# An antibody Fv against Sjogrens syndrome scleroderma autoantigen 1

The starting design is an antibody Fv that rests against a largely helical surface of its target, Sjogrens syndrome scleroderma autoantigen 1. Every complex described here is a model, and every binding outcome is predicted from such models rather than measured.

Target sequence: MAEVKKDKMGDAAKLIRKGAILLKEVCPKCGGLQVRYKNRSLCVNCDDLSDLVSIERVSLEGGVPASLGDIALDKIQRLSDALSKEEDVEKQASIARLILIYMEIIEKMKKA

Starting design: VH: EVQLVESGGGLVQPGGSLRLSCAASGFTVLFSAMHWVRQAPGKGLEWVASIKLALERTYYADSVKGRFTISADTSKNTAYLQMNSLRAEDTAVYYCARMSYDMKITYWGQGTLVTVSS VL: DIQMTQSPSSLSASVGDRVTITCRASQSISNYLAWYQQKPGKAPKLLIYSASSLASGVPSRFSGSRSGTDFTLTISSLQPEDFATYYCQQYYGYPYTFGQGTKVEIK

Modelled complex:
């Protein structure tokens, strides 16, 4: 399971709102959640995200203040619909892994 | 097909209590933001409460804090609004709504009337 | 709390008229503004989200725009089915708030 340290959740949520995409492969160093942002692969635990999220927050004129939790709720609903229609076993497994990642994000966000 | 069906409205005396239900189908309330919005007769829309069940978060309008409680039951896929210490100004049609954070998913029920009168 | 000031409170118009309704937010809400149509005895129906995006199944005569904290709903050529009350709603943050509404009546 991809891991997100408690003090990194806010920064991870900000990057997701800025368009970062969750990767299903965990960080090889710490097992942490990885994202792709502007063609860079980043680990939310190992990499320093503060400059990326600070610049985005300052420049975010019309941005959505939605939390990572809100995004995760929406993604789980959409992925569940996709899973119910998918018949390819490999694609089913990929969808299920993404759902599990988003469920873990929700558990972490309950305490944030 | 998504549906939201409110029930539980009726006539109640001031100081009384009433519980509204919003039965949902076509999606799970567990992974949704559910809202109650009310409209007094001849008046505009007023947001009342919201629940994000999986995040364990609830939100209330100042006018109802301490008197109303929003909740949900995943086994029945139903959201609730417990209304206590009702006042005449709580008289309204109460709508249940599902609204995603970006509003791309937005559904409303048909509403249930609550009348608070002596 | 974010107040939404909607104007006018009512207007009379004829079929074919161009109708403009405005909402002003008391602070920046970015583009997190929705427009609803409501007919008597019915639930609100979403017309516009994100200030200018047309909801599914809504006729193209409806449009929305934003200039700073000022938001506009335009009906380019009013149809008989458009006589209704219109509301704006901000969803930038809780508490969600609505404008007071604009009743569009037949002249």
């Amino acid at each position: 399971m991809a891991e997100v340290k408690k003090d990194k959740m806010g920064d991870a949520a900000k990057l997701i709102r800025k368009g970062a995409i969750l990767l299903k492969e965990v960080c090889p160093k710490c097992g942490g959640l990885q994202v792709r942002y502007k063609n860079r692969s980043l680990c939310v635990n190992c990499d320093d995200l503060s400059d990326l999220v600070s610049i985005e927050r300052v420049s975010l004129e019309g941005g959505v203040p939605a939390s990572l939790g809100d995004i995760a709720l929406d993604k789980i609903q959409r992925l569940s619909d996709a899973l119910s229609k998918e018949e390819d076993v490999e694609k089913q497994a990929s969808i299920a892994r993404l759902i599990l990642i988003y469920m873990e994000i929700i558990e972490k966000m309950k305490k944030a | 097909e998504v549906q939201l069906v409110e029930s539980g409205g009726g006539l109640v005396q001031p100081g009384g209590s009433l519980r509204l239900s919003c039965a949902a189908s076509g999606f799970t309330v567990l992974f949704s933001a559910m809202h109650w919005v009310r409209q007094a007769p001849g008046k505009g829309l007023e947001w009342v409460a919201s629940i994000k069940l999986a995040l364990e978060r609830t939100y209330y309008a100042d006018s109802v804090k301490g008197r109303f409680t929003i909740s949900a039951d995943t086994s029945k896929n139903t959201a609730y609004l417990q209304m206590n210490s009702l006042r005449a100004e709580d008289t309204a049609v109460y709508y249940c709504a599902r609204m995603s954070y970006d509003m791309k998913i937005t559904y409303w029920g048909q509403g249930t009337l609550v009348t608070v009168s002596s | 709390d974010i107040q939404m000031t909607q104007s006018p409170s009512s207007l009379s118009a004829s079929v074919g008229d161009r109708v403009t309704i405005t909402c002003r937010a008391s602070q920046s809400i970015s583009n997190y503004l929705a427009w609803y149509q409501q007919k008597p005895g019915k639930a609100p129906k979403l017309l516009i989200y994100s200030a200018s995006s047309l909801a599914s199944g809504v006729p193209s005569r409806f449009s929305g725009s934003r200039s700073g904290t000022d938001f506009t709903l335009t009906i380019s050529s009013l149809q008989p089915e458009d006589f209704a009350t219109y509301y704006c709603q901000q969803y930038y943050g809780y508490p969600y708030t609505f404008g007071q509404g604009t009743k569009v009546e037949i002249k």

Binder residues are marked VH or VL, and unmarked residues belong to the target. Numbering runs sequentially along each chain, without an antibody scheme.

VH supplies most of the interface. In CDR-H1, VH F31 lies on a hydrophobic patch of L73, I76, M103 and I106, while the loop hydrogen-bonds to Q77. In CDR-H2, VH L55 borders that patch, and VH K52 and VH E56 form salt bridges with D70 and K110, respectively. From CDR-H3, VH Y101 covers A66, D70, I71 and D74. VL meets a target loop at P65.

## CDR-L3 and CDR-H1

What does VH F27→M / VL Y92→R do to the starting design? VH F27 only grazes Q77, and VL Y92 rests on P65.

Computed binding stays about level, so the starting design remains the current lead. VL R92 lies along G63 and V64 and hydrogen-bonds to the G63 backbone, while VH M27 still grazes Q77. Elsewhere, VH R98 gains a salt bridge with D74. These polar contacts may simply offset the lost ring contact.

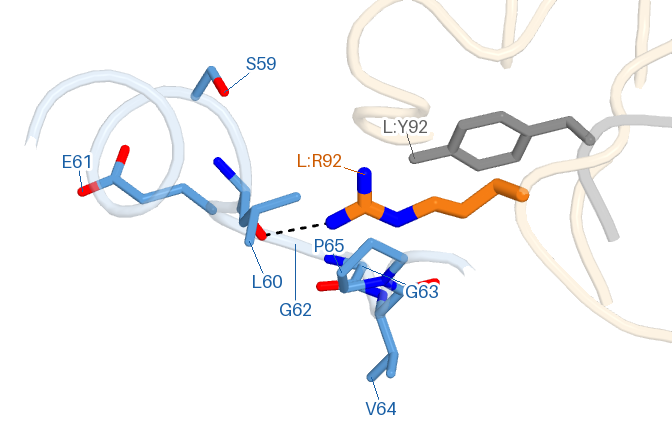
VL Y92→R beside target G63, V64 and P65, with the old side chain gray, the new one orange and target residues blue. Throughout, dashed lines are the polar contacts of just the one model drawn; only those that persist from model to model count as bonds in the text.

How does VH F31→L / VH I105→L fare? VH F31 spans the hydrophobic patch and bonds to Q77 through its backbone, while VH I105 brushes D74 and R78.

Computed binding goes down, and the candidate is dropped. VH L31 keeps only I76, and VH L105 skims D74 and Q77. The CDR-H1 hydrogen bonds to Q77 disappear, as does the contact between VH K52 and L73. Leucine probably covers the patch less well than a broad ring, though the other substitution may contribute.

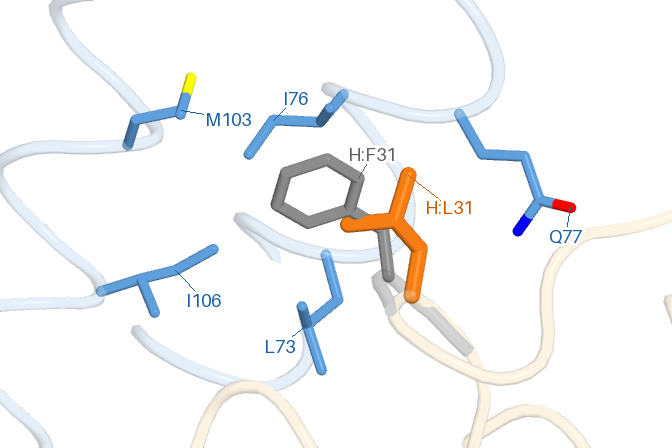
VH F31→L with target L73, I76, Q77, M103 and I106.

What about VH T28→F / VH F31→Y? Both original residues bond to Q77 through their backbones, and VH F31 also covers the patch.

This pair sends computed binding up and becomes the current lead. Both backbone bonds survive. VH Y31 sits against I76, Q77 and I106, giving up L73 and M103, and VH K104 comes close to the similarly charged R78. These contacts offer no clear explanation for the gain, and neither substitution can take sole credit.

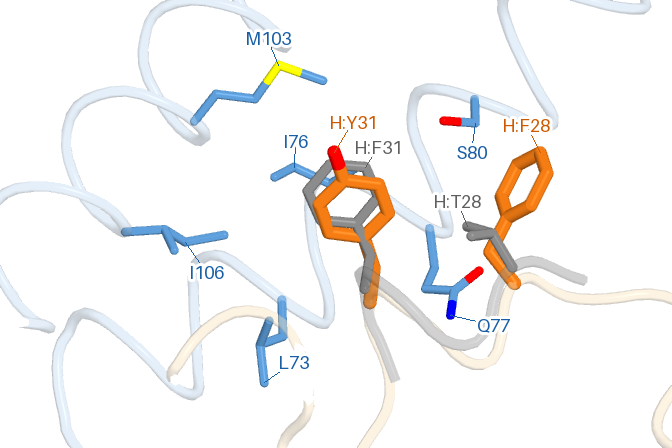
VH T28→F / VH F31→Y with target L73, I76, Q77, S80, M103 and I106.

## CDR-H2 and the CDR3 loops

Does VH R98→L / VL Y91→E change anything? VH R98 makes glancing contact with Q77, and VL Y91 has no lasting contact with the target.

Computed binding falls, so neither substitution is kept. Neither new residue engages the target, and VH S32 loses its hydrogen bond to Q77. The effect may be indirect, since removing a positive charge and adding a negative one could disturb neighboring loops.

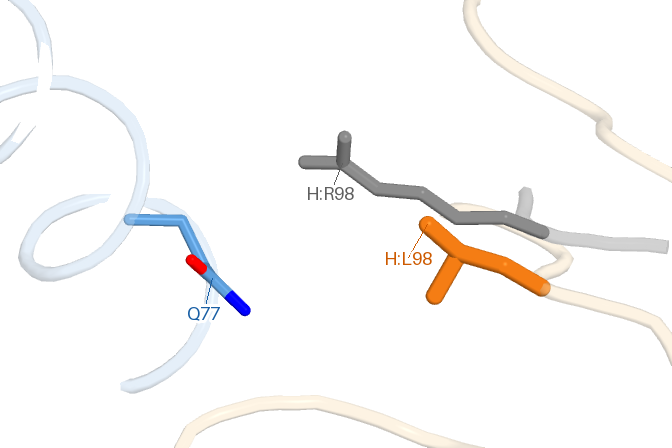
VH R98→L with target Q77.

What follows from VH A54→Y / VH S100→A? VH A54 sits against I106, while VH S100 just reaches D74.

The current lead stands, because computed binding goes down sharply. Yet VH Y54 spreads over L73, I76, M103 and I106, hydrogen-bonds to E107 and makes a backbone bond to K110. VH A100 still skims D74, and VH I105 settles against R78. Meanwhile, VH Y31 trades I106 for M103, and VH R57 loses its bond to the M109 backbone. The tyrosine may crowd its neighbors, but the contacts do not fully explain so large a drop.

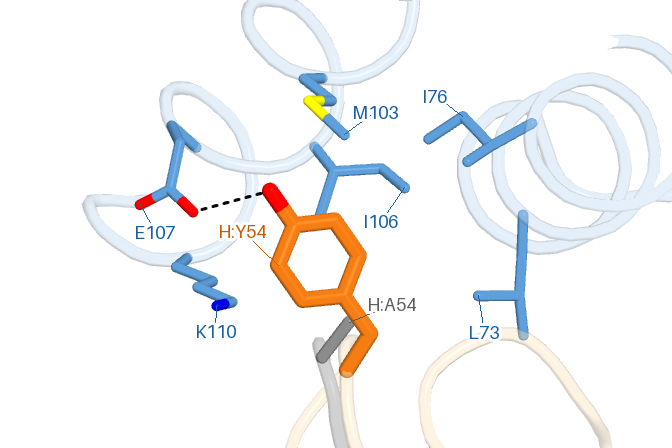
VH A54→Y with target L73, I76, M103, I106, E107 and K110.

How does the interface respond to VH L55→R / VH K104→S? VH L55 nestles against G69, L73 and I106, and VH K104 lies near the positive charge of R78.

Computed binding drops steeply, and the candidate is discarded. It has no reliable placement on the target, so its contacts are unknown. A charged arginine plausibly suits the nonpolar surface poorly, although the serine's effect cannot be separated out.

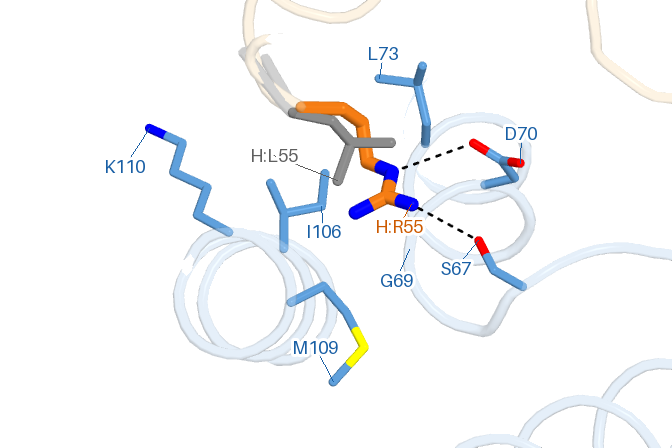
VH L55→R with target G69, L73, I106 and M109.

And VH L55→W alone? This replaces the same leucine, next to G69, L73 and I106, with a large aromatic group.

Again computed binding goes far down, with no dependable model of the complex, and the leucine stays. Tryptophan is largely nonpolar, so size and shape probably matter here. Both it and arginine may be too big for the space.

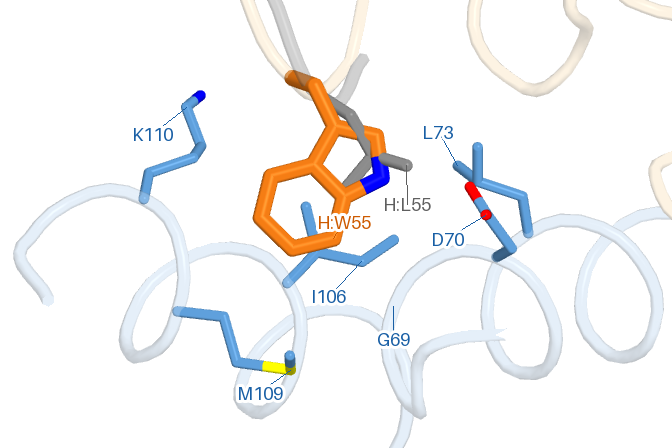
VH L55→W with target G69, L73, I106 and M109.

What happens with VH K52→H / VH Y101→E? VH K52 pairs with D70 and leans on L73, while VH Y101 covers A66, D70, I71 and D74.

A large fall in computed binding rules this candidate out, and its position on the target is uncertain. Histidine is shorter than lysine and mostly neutral, and glutamate would bring negative charge toward D70 and D74. Either mismatch could be responsible.

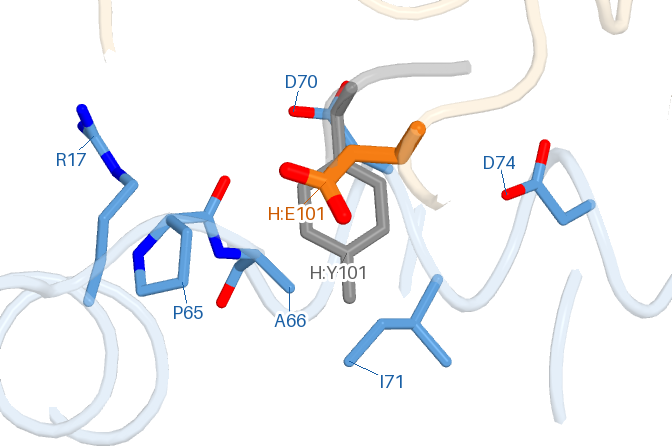
VH Y101→E with target A66, D70, I71 and D74.

## The VL edge and CDR-H1

What is the effect of VL Y32→F? It removes the hydroxyl from a ring that rests on P65.

Computed binding hardly moves, and the current lead is retained. The binder shifts, bringing VL F32 against G63 and V64 and taking VH K104 away from R78. The hydroxyl appears dispensable.

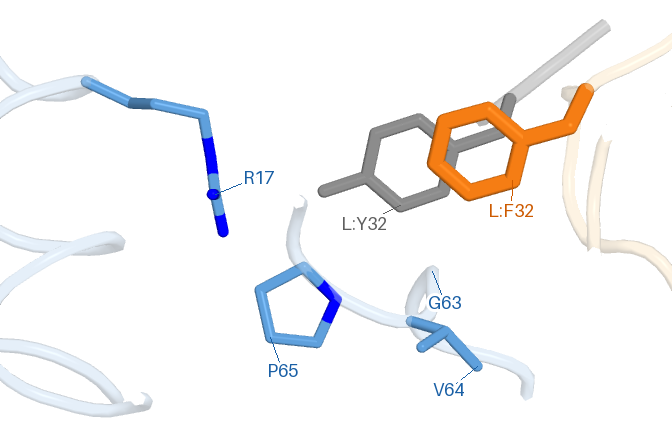
VL Y32→F with target G63, V64 and P65.

Does VL G93→L make a difference? The glycine has no side chain and no consistent target contact.

There is little change in computed binding, so the glycine stays. VL L93 reaches G63, and VH K104 again leaves R78. The added contact with this target loop may bury too little surface to matter.

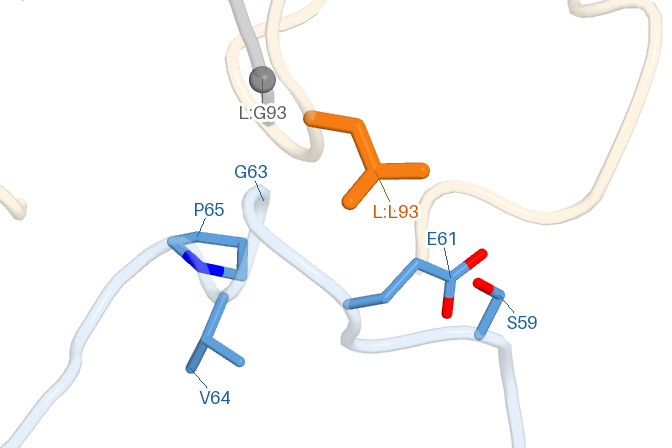
VL G93→L with target E61, G63, V64 and P65.

Where does VH F27→I / VH S32→K take the design? VH F27 brushes Q77, and VH S32 hydrogen-bonds to it.

Computed binding goes down a long way, no trustworthy arrangement emerges, and the pair is set aside. A long, charged lysine may not fit where serine does, or isoleucine may alter the shape of CDR-H1.

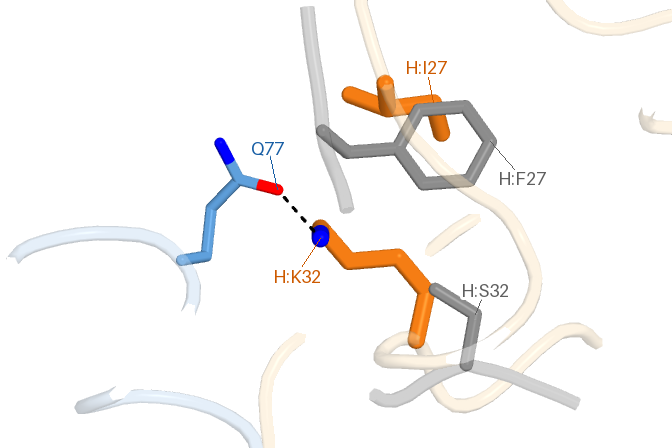
VH F27→I / VH S32→K with target Q77.

How about VH F27→Y / VH Y31→A? VH F27 lies at the fringe of Q77, while VH Y31 contacts I76, Q77 and I106 and bonds to Q77 through its backbone.

Here too computed binding plunges, leaving the current lead in place. The candidate cannot be positioned with confidence. Losing the ring over the hydrophobic patch is a likely cause, consistent with the earlier leucine candidate, though both include a second substitution.

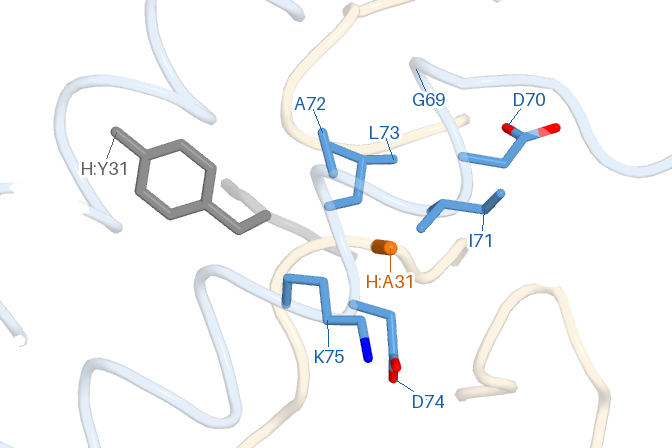
VH Y31→A, laid onto the earlier design's pose, with target residues G69 through K75.

What does VL Y32→S do? It exchanges the ring resting on P65 for a small polar side chain.

Computed binding holds roughly steady, and the substitution is not adopted. VL S32 makes no persistent contact with the target. Together with the phenylalanine result, this suggests that the position contributes little.

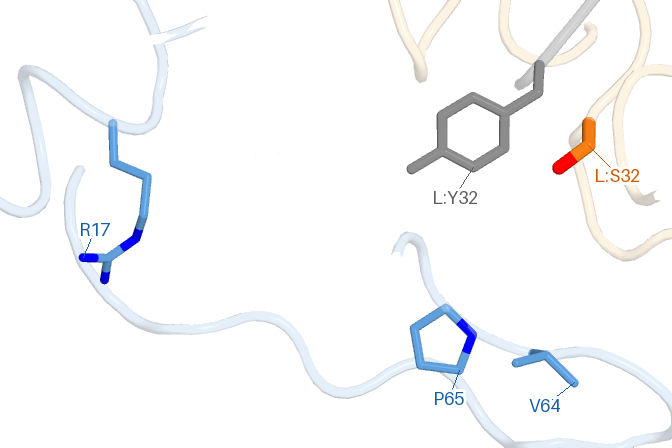
VL Y32→S with target R17, V64 and P65.

## The flanks of CDR-H2 and CDR-H3

What comes of VH L53→P / VH I105→W? VH L53 has no regular target contact, and VH I105 lightly touches D74 and R78.

Computed binding rises, and both substitutions join the current lead. VH W105 lies against R78, VH K104 is no longer near that like charge, and VH P53 stays off the target. A broad aromatic ring suits arginine's flat, charged end, while proline may stiffen CDR-H2. Either or both could supply the gain.

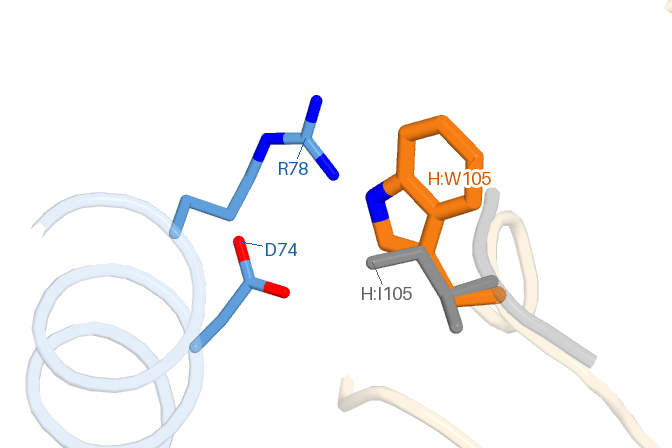
VH I105→W with target D74 and R78.

How does VH R98→Y play out? In the current lead, this arginine only skirts D74 and Q77.

With this single substitution, computed binding goes up, and it is carried forward. VH Y98 hydrogen-bonds to R78. VH Y31 gains M103 and loses its packing against Q77, and VH S32 gives up its Q77 bond. A neutral side chain with a polar tip probably suits R78 better than another arginine does. The leucine tried earlier cannot offer such a bond.

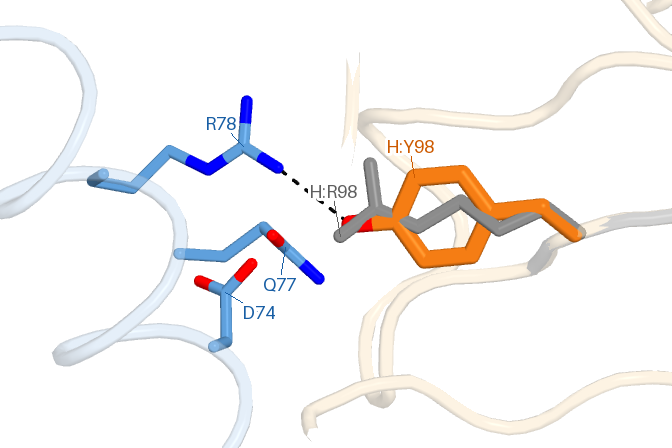
VH R98→Y with target D74, Q77 and R78, the old binder laid onto the new pose.

What results from VH R57→F / VH Y98→R? VH R57 hydrogen-bonds to the backbone of M109 and A112, and VH Y98 bonds to R78.

Computed binding goes down heavily, and the pair is not kept. VH F57 merely grazes M109, and VH R98 does the same at Q77. VH Y31 and VH S32 recover their Q77 contacts, while VH F28 loses contact with S80. Undoing the previous gain probably explains part of the fall, and phenylalanine's inability to replace the arginine's hydrogen bonds may add to it.

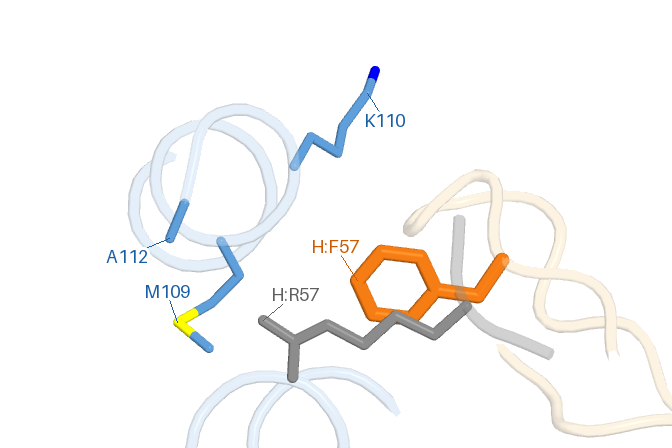
VH R57→F with target M109, K110 and A112.

## The whole interface

The best design carries VH T28→F / VH F31→Y / VH L53→P / VH R98→Y / VH I105→W, with VL unchanged. Its computed binding is far above that of the start, and its interface is predicted with moderate confidence.

Final design: VH: EVQLVESGGGLVQPGGSLRLSCAASGFFVLYSAMHWVRQAPGKGLEWVASIKPALERTYYADSVKGRFTISADTSKNTAYLQMNSLRAEDTAVYYCAYMSYDMKWTYWGQGTLVTVSS VL: DIQMTQSPSSLSASVGDRVTITCRASQSISNYLAWYQQKPGKAPKLLIYSASSLASGVPSRFSGSRSGTDFTLTISSLQPEDFATYYCQQYYGYPYTFGQGTKVEIK

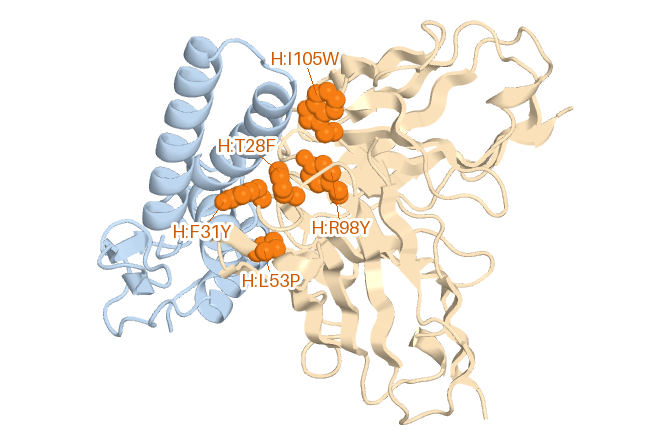
The final complex, with the target pale blue, the binder pale orange and side chains that differ from the start as orange spheres.

The predictions favor an interface carried by VH. The patch of L73, I76, M103 and I106 suits an aromatic ring at VH 31 and leucine at VH 55. Around the acidic D70 and D74, they favor keeping VH K52 and VH Y101. At R78, they prefer a hydrogen-bonding tyrosine at VH 98, with tryptophan at VH 105 alongside. The best model also retains the CDR-H1 backbone bonds to Q77, the salt bridge from VH E56 to K110, and VH R57 as a donor to the target's backbone.

The same predictions argue against bulkier residues at VH 55. Less certainly, because these substitutions come in pairs, they disfavor shrinking VH 31, enlarging VH 32 or VH 54, placing an acid at VH 101, or making VH 57 or VH 98 nonpolar. Changes where VL meets the target loop leave computed binding about the same, so an extra contact is not by itself a reason to expect a better binder.